Researcher: The target is a nuclear transport factor 2 family protein from Alphaproteobacteria, possibly just one domain of it: MPSPSVLAAFVDLVHAGQFVEAYECFYAPSATVRENLEPPRVGLETLIAHERGVLARFKAVRGRAEAVLAAHDQVAINWVFEFDMGAGIVMTLEEMALQTWSGEKIVAERFYYDPAQMRPRGLEA

The starting design is a 70-residue minibinder: YDFSEDVIYVGRLILENPEEVSAEDVKEFLEVLEPFLEQADDPEMKAALGSVLRELRSLARRLEERERRR

The predicted pose of the binder on its target:
């Protein structure tokens, strides 16, 4: 079970936009990440490669934890992410992450979200 | 998660609302769109991204012309 200080450090990296560093610091080498019903991505190198690809395509990516709940070896986080598309347009993704920790490392994570919510802000009718 | 469909959606929204954007805005968005086209493997997705790219380039040119008349 991660300590409150470990959780805070993880969330702080994400808040600072240091997503790759968050993977490097807090995910186990064999960690898996799954989105909704899609097959999981497996292994830290795969997770980092995917994240670098996402980050390279947008002007900026920002994340904020709205709530963090922890019990035993599990952590649930309500995330809000913003993807800057340029032109004053931002796509927002609100999702829940369910993480399983082993000590101070994440070994499995699943994101739950409604894909239809990816509505841009900035070009409102 | 594959953002390609969302990028296409945004591109079409710009094309439907040209009065809401400047030529600079369109060029800025094109910088986001281009990597998605370059990295697309699915031919159908690649075609859709390419179509939106071409229309947005045309729009940027038209907006530049309009802005110069002032």

Where do they meet?

Modeller: The binder's first two helices cover a largely hydrophobic target surface that includes Phe58, Phe83, Met85, Ile89 and Met91. The target's Arg57 and Lys59 offer positive charge, and a loop carrying Met118, Pro120 and Leu123 runs along the first helix. Every structure and outcome here is computed, and none is backed by experiment.

Researcher: The first trial is V10A. The binder's Val10, in the first helix, rests against the target's Met85, Ile89 and Pro120. What happens?

Modeller: A large predicted gain, so this becomes the parent sequence. Alanine keeps Ile89 and Pro120 but leaves Met85, while the binder's Asp6 reaches Pro120 and its Glu20 reaches the target's Leu123. A smaller side chain probably lets the helix settle more comfortably.

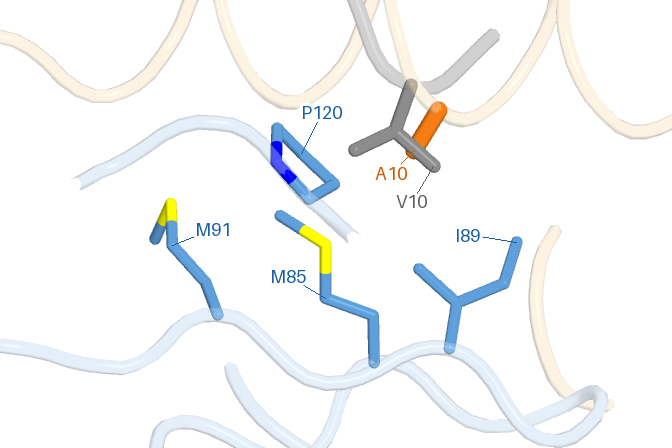
V10A near the target's Met85, Ile89, Met91 and Pro120, with the old side chain gray, the new one orange and target residues blue. Dashes in these pictures mark polar contacts in a single prediction; the text counts only contacts that most of the models share.

Researcher: And A10T, replacing that alanine against the target's Ile89 and Pro120?

Modeller: It ranks far lower, and alanine stays. Threonine touches Met85 again, but the binder's Asp6 loses Pro120, and its Glu20 and Val21 lose Leu123. Threonine is branched like valine, which suggests that bulk here displaces neighbouring contacts.

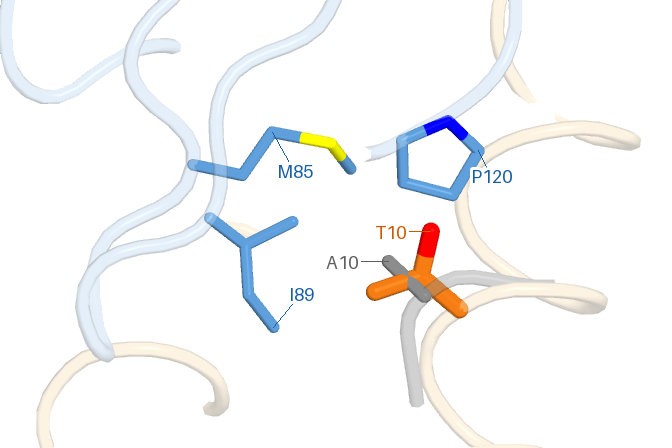
A10T beside the target's Met85, Ile89 and Pro120.

Researcher: In the binder's second helix, Glu28 forms a salt bridge with the target's Lys59, touches Gly86 and hydrogen-bonds to the Ala87 backbone. What does E28I do?

Modeller: The predicted effect is negative, so glutamate remains. Isoleucine only grazes Lys59 and Gly86. A hydrocarbon side chain can supply neither the charge nor the hydrogen bond, which likely explains the result.

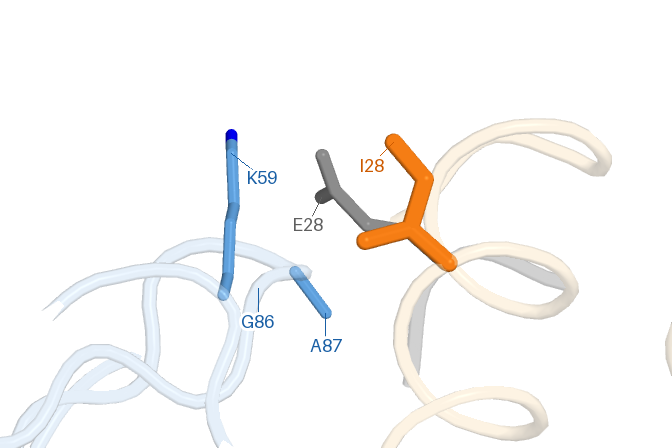
E28I with the target's Lys59, Gly86 and Ala87.

Researcher: The binder's Phe3, early in the first helix, nestles among the target's Phe58, Phe83, Met91 and Met118. How does F3M fare?

Modeller: It is expected to be a weaker binder and is set aside. Methionine holds the other partners but loses Met118. It is hydrophobic, yet a flexible chain probably fills this pocket less well than a flat ring.

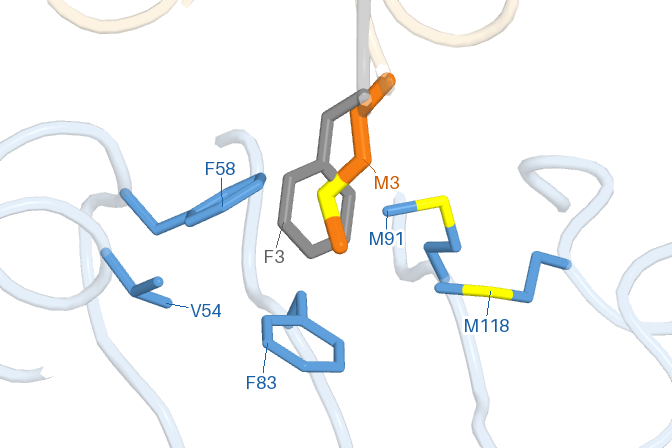
F3M among the target's Val54, Phe58, Phe83, Met91 and Met118.

Researcher: What about L13Y? The binder's Leu13, in the first helix, just brushes the target's Pro120, Gly122 and Leu123.

Modeller: A large predicted loss, so leucine stays. Tyrosine finds no consistent partner, and the binder's Glu20 and Val21 come away from Leu123. The ring may disturb how the target loop lies against the binder.

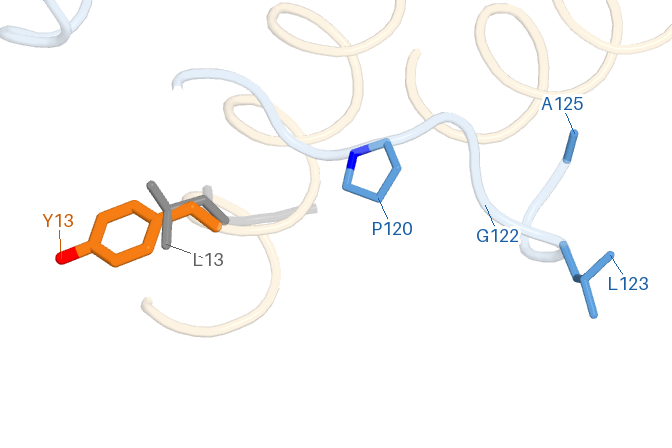
L13Y near the target's Pro120, Gly122, Leu123 and Ala125.

Researcher: Take F3Q, again replacing the ring that sits among the target's Phe58, Phe83, Met91 and Met118.

Modeller: That ranks far below the parent sequence and is dropped. Of those partners, glutamine retains only Phe58. A polar amide seems a poorer match for this oily pocket than methionine, which at least preserves its hydrophobic character.

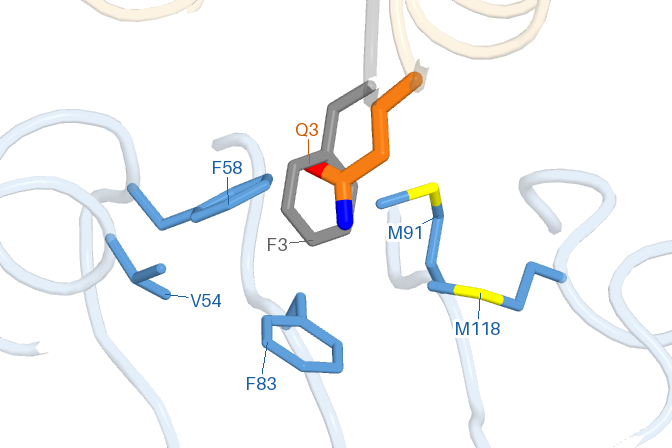
F3Q among the target's Val54, Phe58, Phe83, Met91 and Met118.

Researcher: And L13F, at the leucine that lightly touches the target's Pro120, Gly122 and Leu123?

Modeller: The predicted effect is strongly negative, and leucine again remains. Phenylalanine does lean on Leu123, but the binder's Val21 loses that contact and its Tyr9 loses the target's Arg119. Since both aromatics fare badly, ring bulk is a likelier cause than tyrosine's hydroxyl.

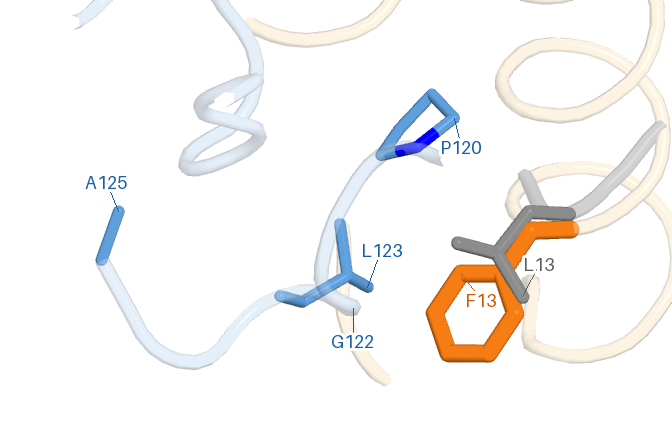
L13F near the target's Pro120, Gly122, Leu123 and Ala125.

Researcher: Consider I14Y/E20Y. The binder's Ile14, in the first helix, contacts the target's Ile89 and Leu123, and Glu20, in the following loop, also contacts Leu123.

Modeller: This is expected to be a much weaker binder, so neither is kept. Tyr14 adds the target's Ala87, while Tyr20 only skims Leu123 and Ala125. The binder's Ala10 loses Ile89, and its Glu28 loses the Ala87 hydrogen bond. Crowding is plausible, but the blame cannot be assigned to either tyrosine.

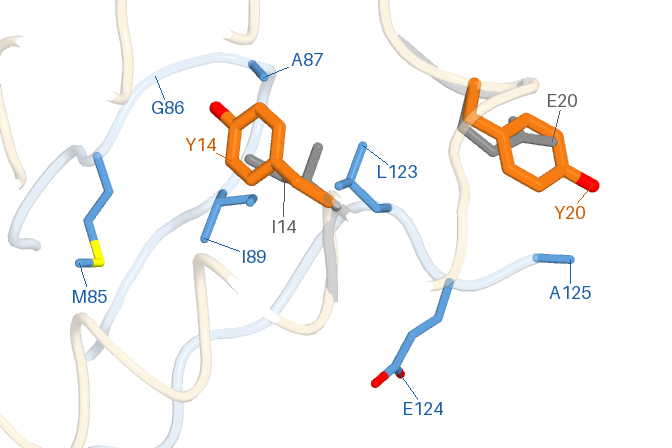
I14Y/E20Y with the target's Met85, Gly86, Ala87, Ile89, Leu123, Glu124 and Ala125.

Researcher: What of N17R/P35G? The binder's loop residue Asn17 grazes the target's Leu123, and its Pro35, in the second helix, lies against the target's Arg57.

Modeller: The pair ranks higher, and both join the parent sequence. Arg17 has no stable target contact, and Gly35 hardly reaches Arg57. Elsewhere, the binder's Tyr1 gains a backbone hydrogen bond to the target's Glu35, and its Gln39 bonds to the Gly53 backbone. Removing proline may let the helix adjust, but neither substitution can be credited alone.

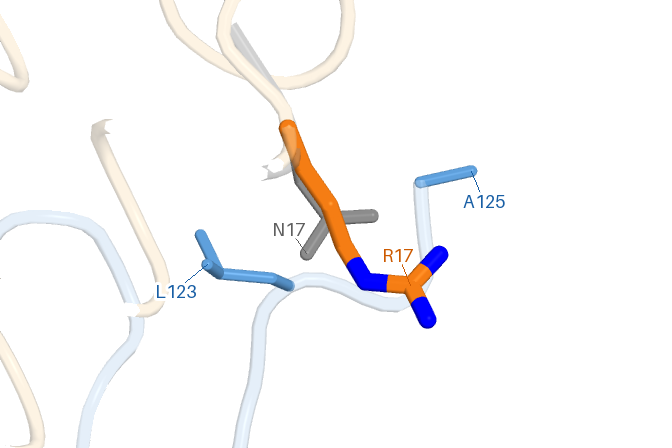
N17R near the target's Leu123 and Ala125.

Researcher: The binder's Asp6, in the first helix, touches the target's Met91 and Pro120. How does D6R compare?

Modeller: It brings a predicted loss, so aspartate stays. Arginine keeps both partners, adds Met118 and hydrogen-bonds to the backbones of Pro115 and Met118. The contacts do not explain this outcome, which shows that a richer set of interactions need not rank higher.

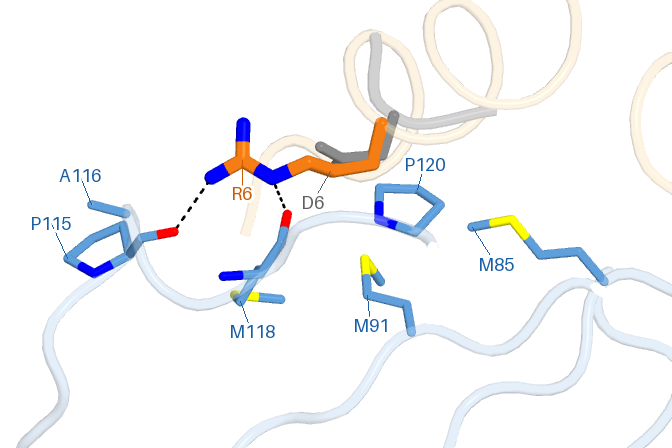
D6R with the target's Met85, Met91, Pro115, Ala116, Met118 and Pro120.

Researcher: And V32Y? The binder's Val32, in the second helix, fits against the target's Arg57, Phe58, Lys59 and Met85.

Modeller: It ranks far lower, and valine is retained. Tyrosine loses Met85, and the binder's Gln39 gives up its hydrogen bonds to the target's Gly53 and Arg57. The larger ring probably pushes this part of the helix out of position.

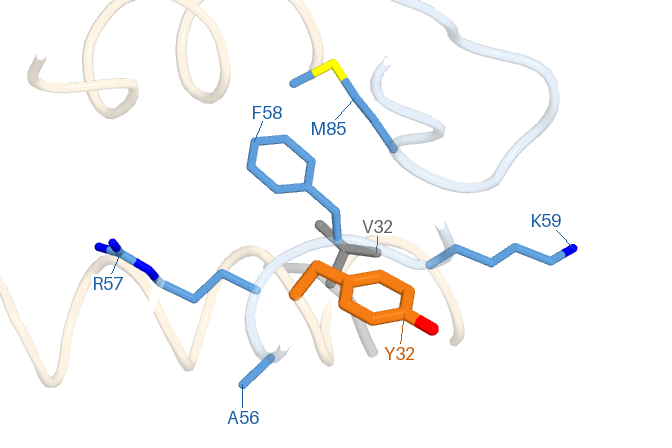
V32Y against the target's Ala56, Arg57, Phe58, Lys59 and Met85.

Researcher: At the binder's N-terminus, Tyr1 makes a backbone hydrogen bond to the target's Glu35 and touches Met118. What does Y1W give?

Modeller: A large predicted loss, leaving the parent sequence unchanged. Tryptophan keeps both interactions, adds contact with the target's Tyr113 and Pro115, and forms a backbone hydrogen bond to Tyr113. Nothing in those contacts accounts for the drop.

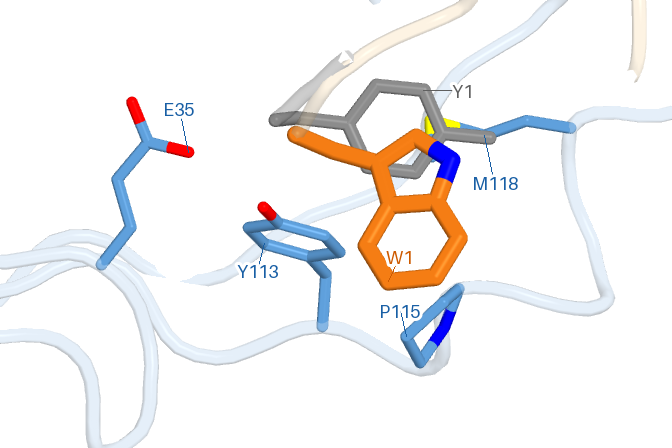
Y1W with the target's Glu35, Tyr113, Pro115 and Met118.

Researcher: How about A10L/E20L? The binder's Ala10 sits against the target's Ile89 and Pro120, while Glu20 now only brushes Leu123 and Glu124.

Modeller: The predicted effect is strongly negative, and both are discarded. Leu10 adds Met85, but the binder's Asp6 loses Pro120 and its Ile14 loses Ile89. Leu20 remains marginal against Leu123. This resembles the crowding suspected with valine and threonine at position 10, although the trial does not separate the two substitutions.

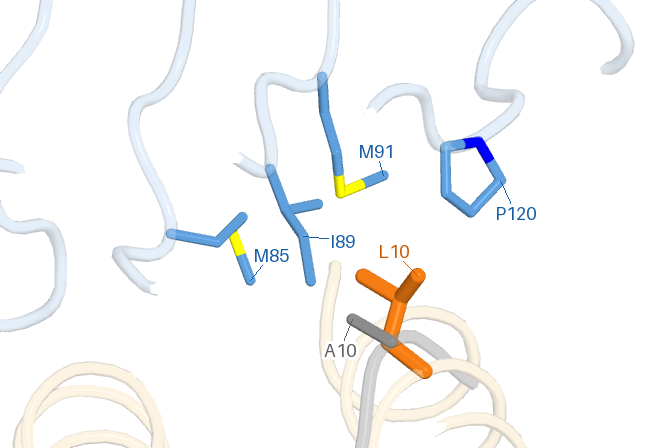
A10L beside the target's Met85, Ile89, Met91 and Pro120.

Researcher: Then E28L, replacing the glutamate that pairs with the target's Lys59 and bonds to the Ala87 backbone?

Modeller: It is expected to be a weaker binder, so Glu28 stays. Leucine lies against Lys59 and makes a backbone hydrogen bond to it, but the salt bridge and the Ala87 bond are gone. As with isoleucine, hydrophobic contact apparently cannot replace what the carboxylate provides.

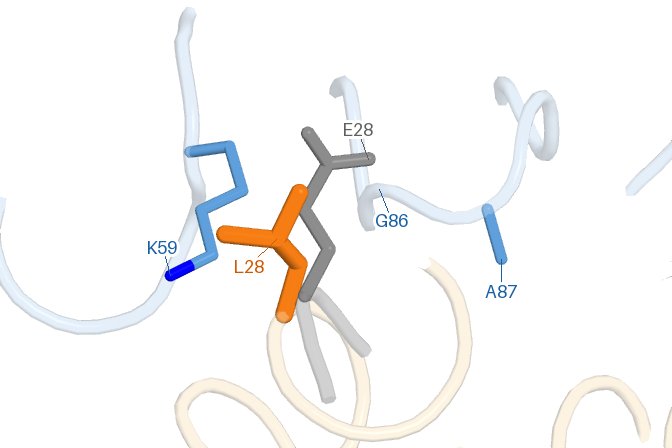
E28L with the target's Lys59, Gly86 and Ala87.

Researcher: What happens with E20K, at the binder's loop glutamate that skims the target's Leu123 and Glu124?

Modeller: A predicted gain, and Lys20 enters the parent sequence. Lysine settles against Leu123, and the binder's Arg17 now does too. Its long side chain offers hydrophobic surface, and the charge reversal may ease repulsion from Glu124, though no salt bridge appears.

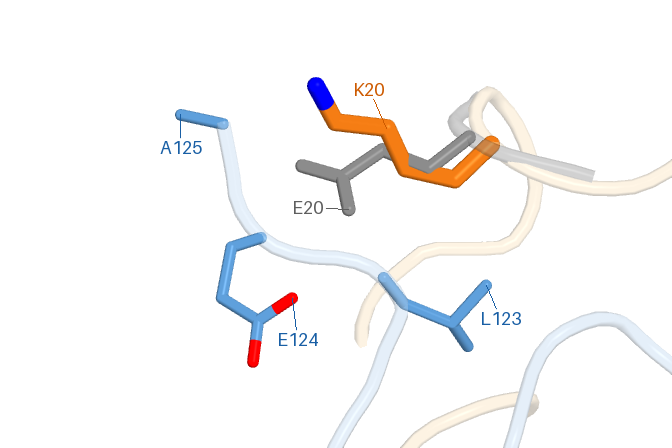
E20K near the target's Leu123, Glu124 and Ala125.

Researcher: Take Y1F/L13M. The binder's Tyr1 has its backbone bond to the target's Glu35 and its Met118 contact, while Leu13 lightly touches Pro120 and Leu123.

Modeller: The pair ranks lower and is not carried forward. Phe1 keeps the hydrogen bond and trades Met118 for contact with Glu35, Leu93 and Tyr113. Met13 lies along Pro120, Arg121 and Gly122. The binder's Gln39 also loses its bond to Gly53. The lost interactions may matter, but which substitution is responsible is unclear.

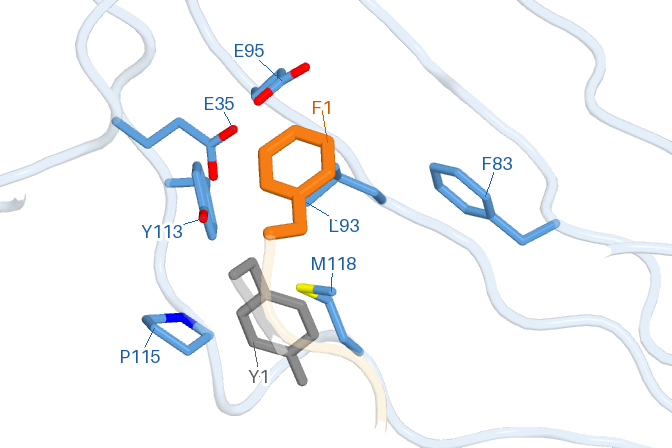
Y1F with the target's Glu35, Phe83, Leu93, Glu95, Tyr113, Pro115 and Met118.

Researcher: And Y1W/R17H? The binder's Tyr1 engages the target's Glu35 and Met118, and Arg17 rests on Leu123.

Modeller: This is expected to be a much weaker binder, and neither is adopted. Trp1 keeps tyrosine's partners and adds Pro115, while His17 has no lasting target contact. Y1W alone already ranks far lower in an earlier parent sequence, so it could account for this, leaving histidine's share uncertain.

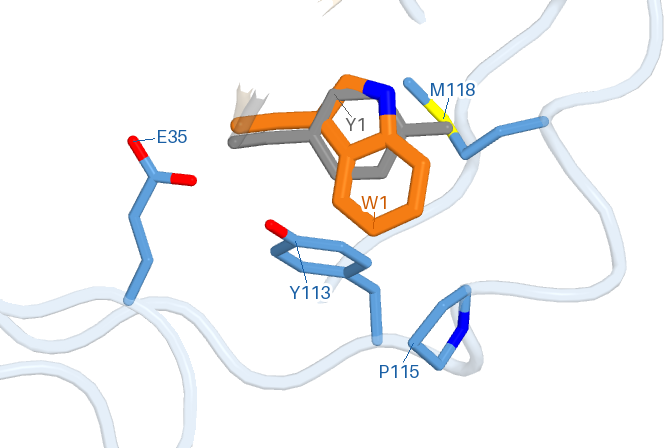
Y1W beside the target's Glu35, Tyr113, Pro115 and Met118.

Researcher: What about A10L/V32W? The binder's Ala10 meets the target's Ile89 and Pro120, and Val32 meets Arg57, Phe58 and Met85.

Modeller: A large predicted loss, and the parent sequence stands. The binder cannot be placed reliably on the target, so there are no new contacts to interpret. Both substitutions enlarge side chains at seemingly tight positions, which makes crowding a reasonable guess, without singling out either.

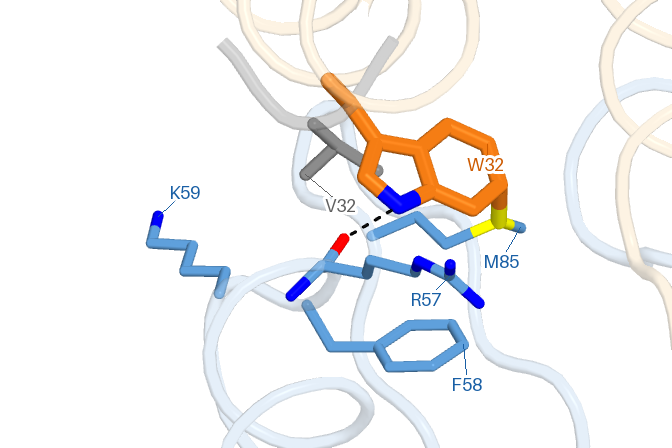
V32W with the target's Arg57, Phe58, Lys59 and Met85.

Researcher: Which design is best overall?

Modeller: The one carrying V10A/N17R/E20K/P35G, which ranks far higher than the start and has a confidently predicted interface: YDFSEDVIYAGRLILERPEKVSAEDVKEFLEVLEGFLEQADDPEMKAALGSVLRELRSLARRLEERERRR

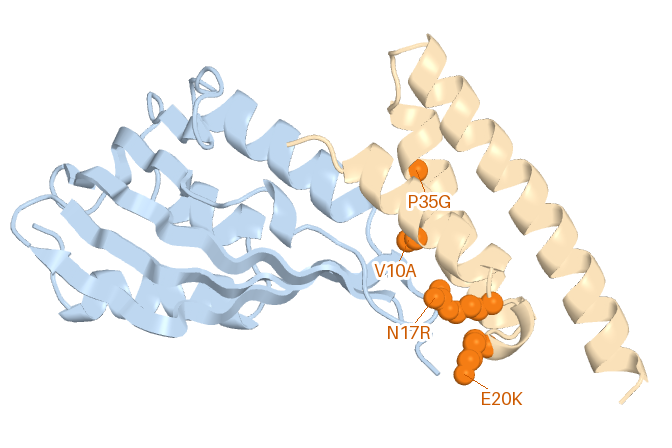
The final complex, with the target pale blue, the binder pale orange and the side chains that differ from the start as orange spheres.

Researcher: So what does this target want from a binder?

Modeller: The predictions favor a hydrophobic core with closely matched side-chain sizes. Phenylalanine at binder position 3 fills the pocket around the target's Phe58, Phe83, Met91 and Met118. Position 10 prefers a small alanine against Ile89 and Pro120, and position 32 a compact valine against Arg57, Phe58 and Met85. The binder's Ile14, Phe29 and Phe36 extend that surface.

Around the core, they favor glutamate at binder position 28 for the target's Lys59 and the Ala87 backbone, and lysine at 20 beside Leu123 and Glu124. The binder's Gln39 supplies hydrogen bonds to Gly53 and Arg57, while Arg17 and Gly35 are supported only as a pair.

In the binder, they disfavor extra bulk at 10 and 32, aromatic rings at 13, a flexible or polar replacement at 3 and hydrophobic replacements at 28. Tryptophan at 1 and arginine at 6 are also best avoided: both add contacts, yet both are predicted to weaken binding.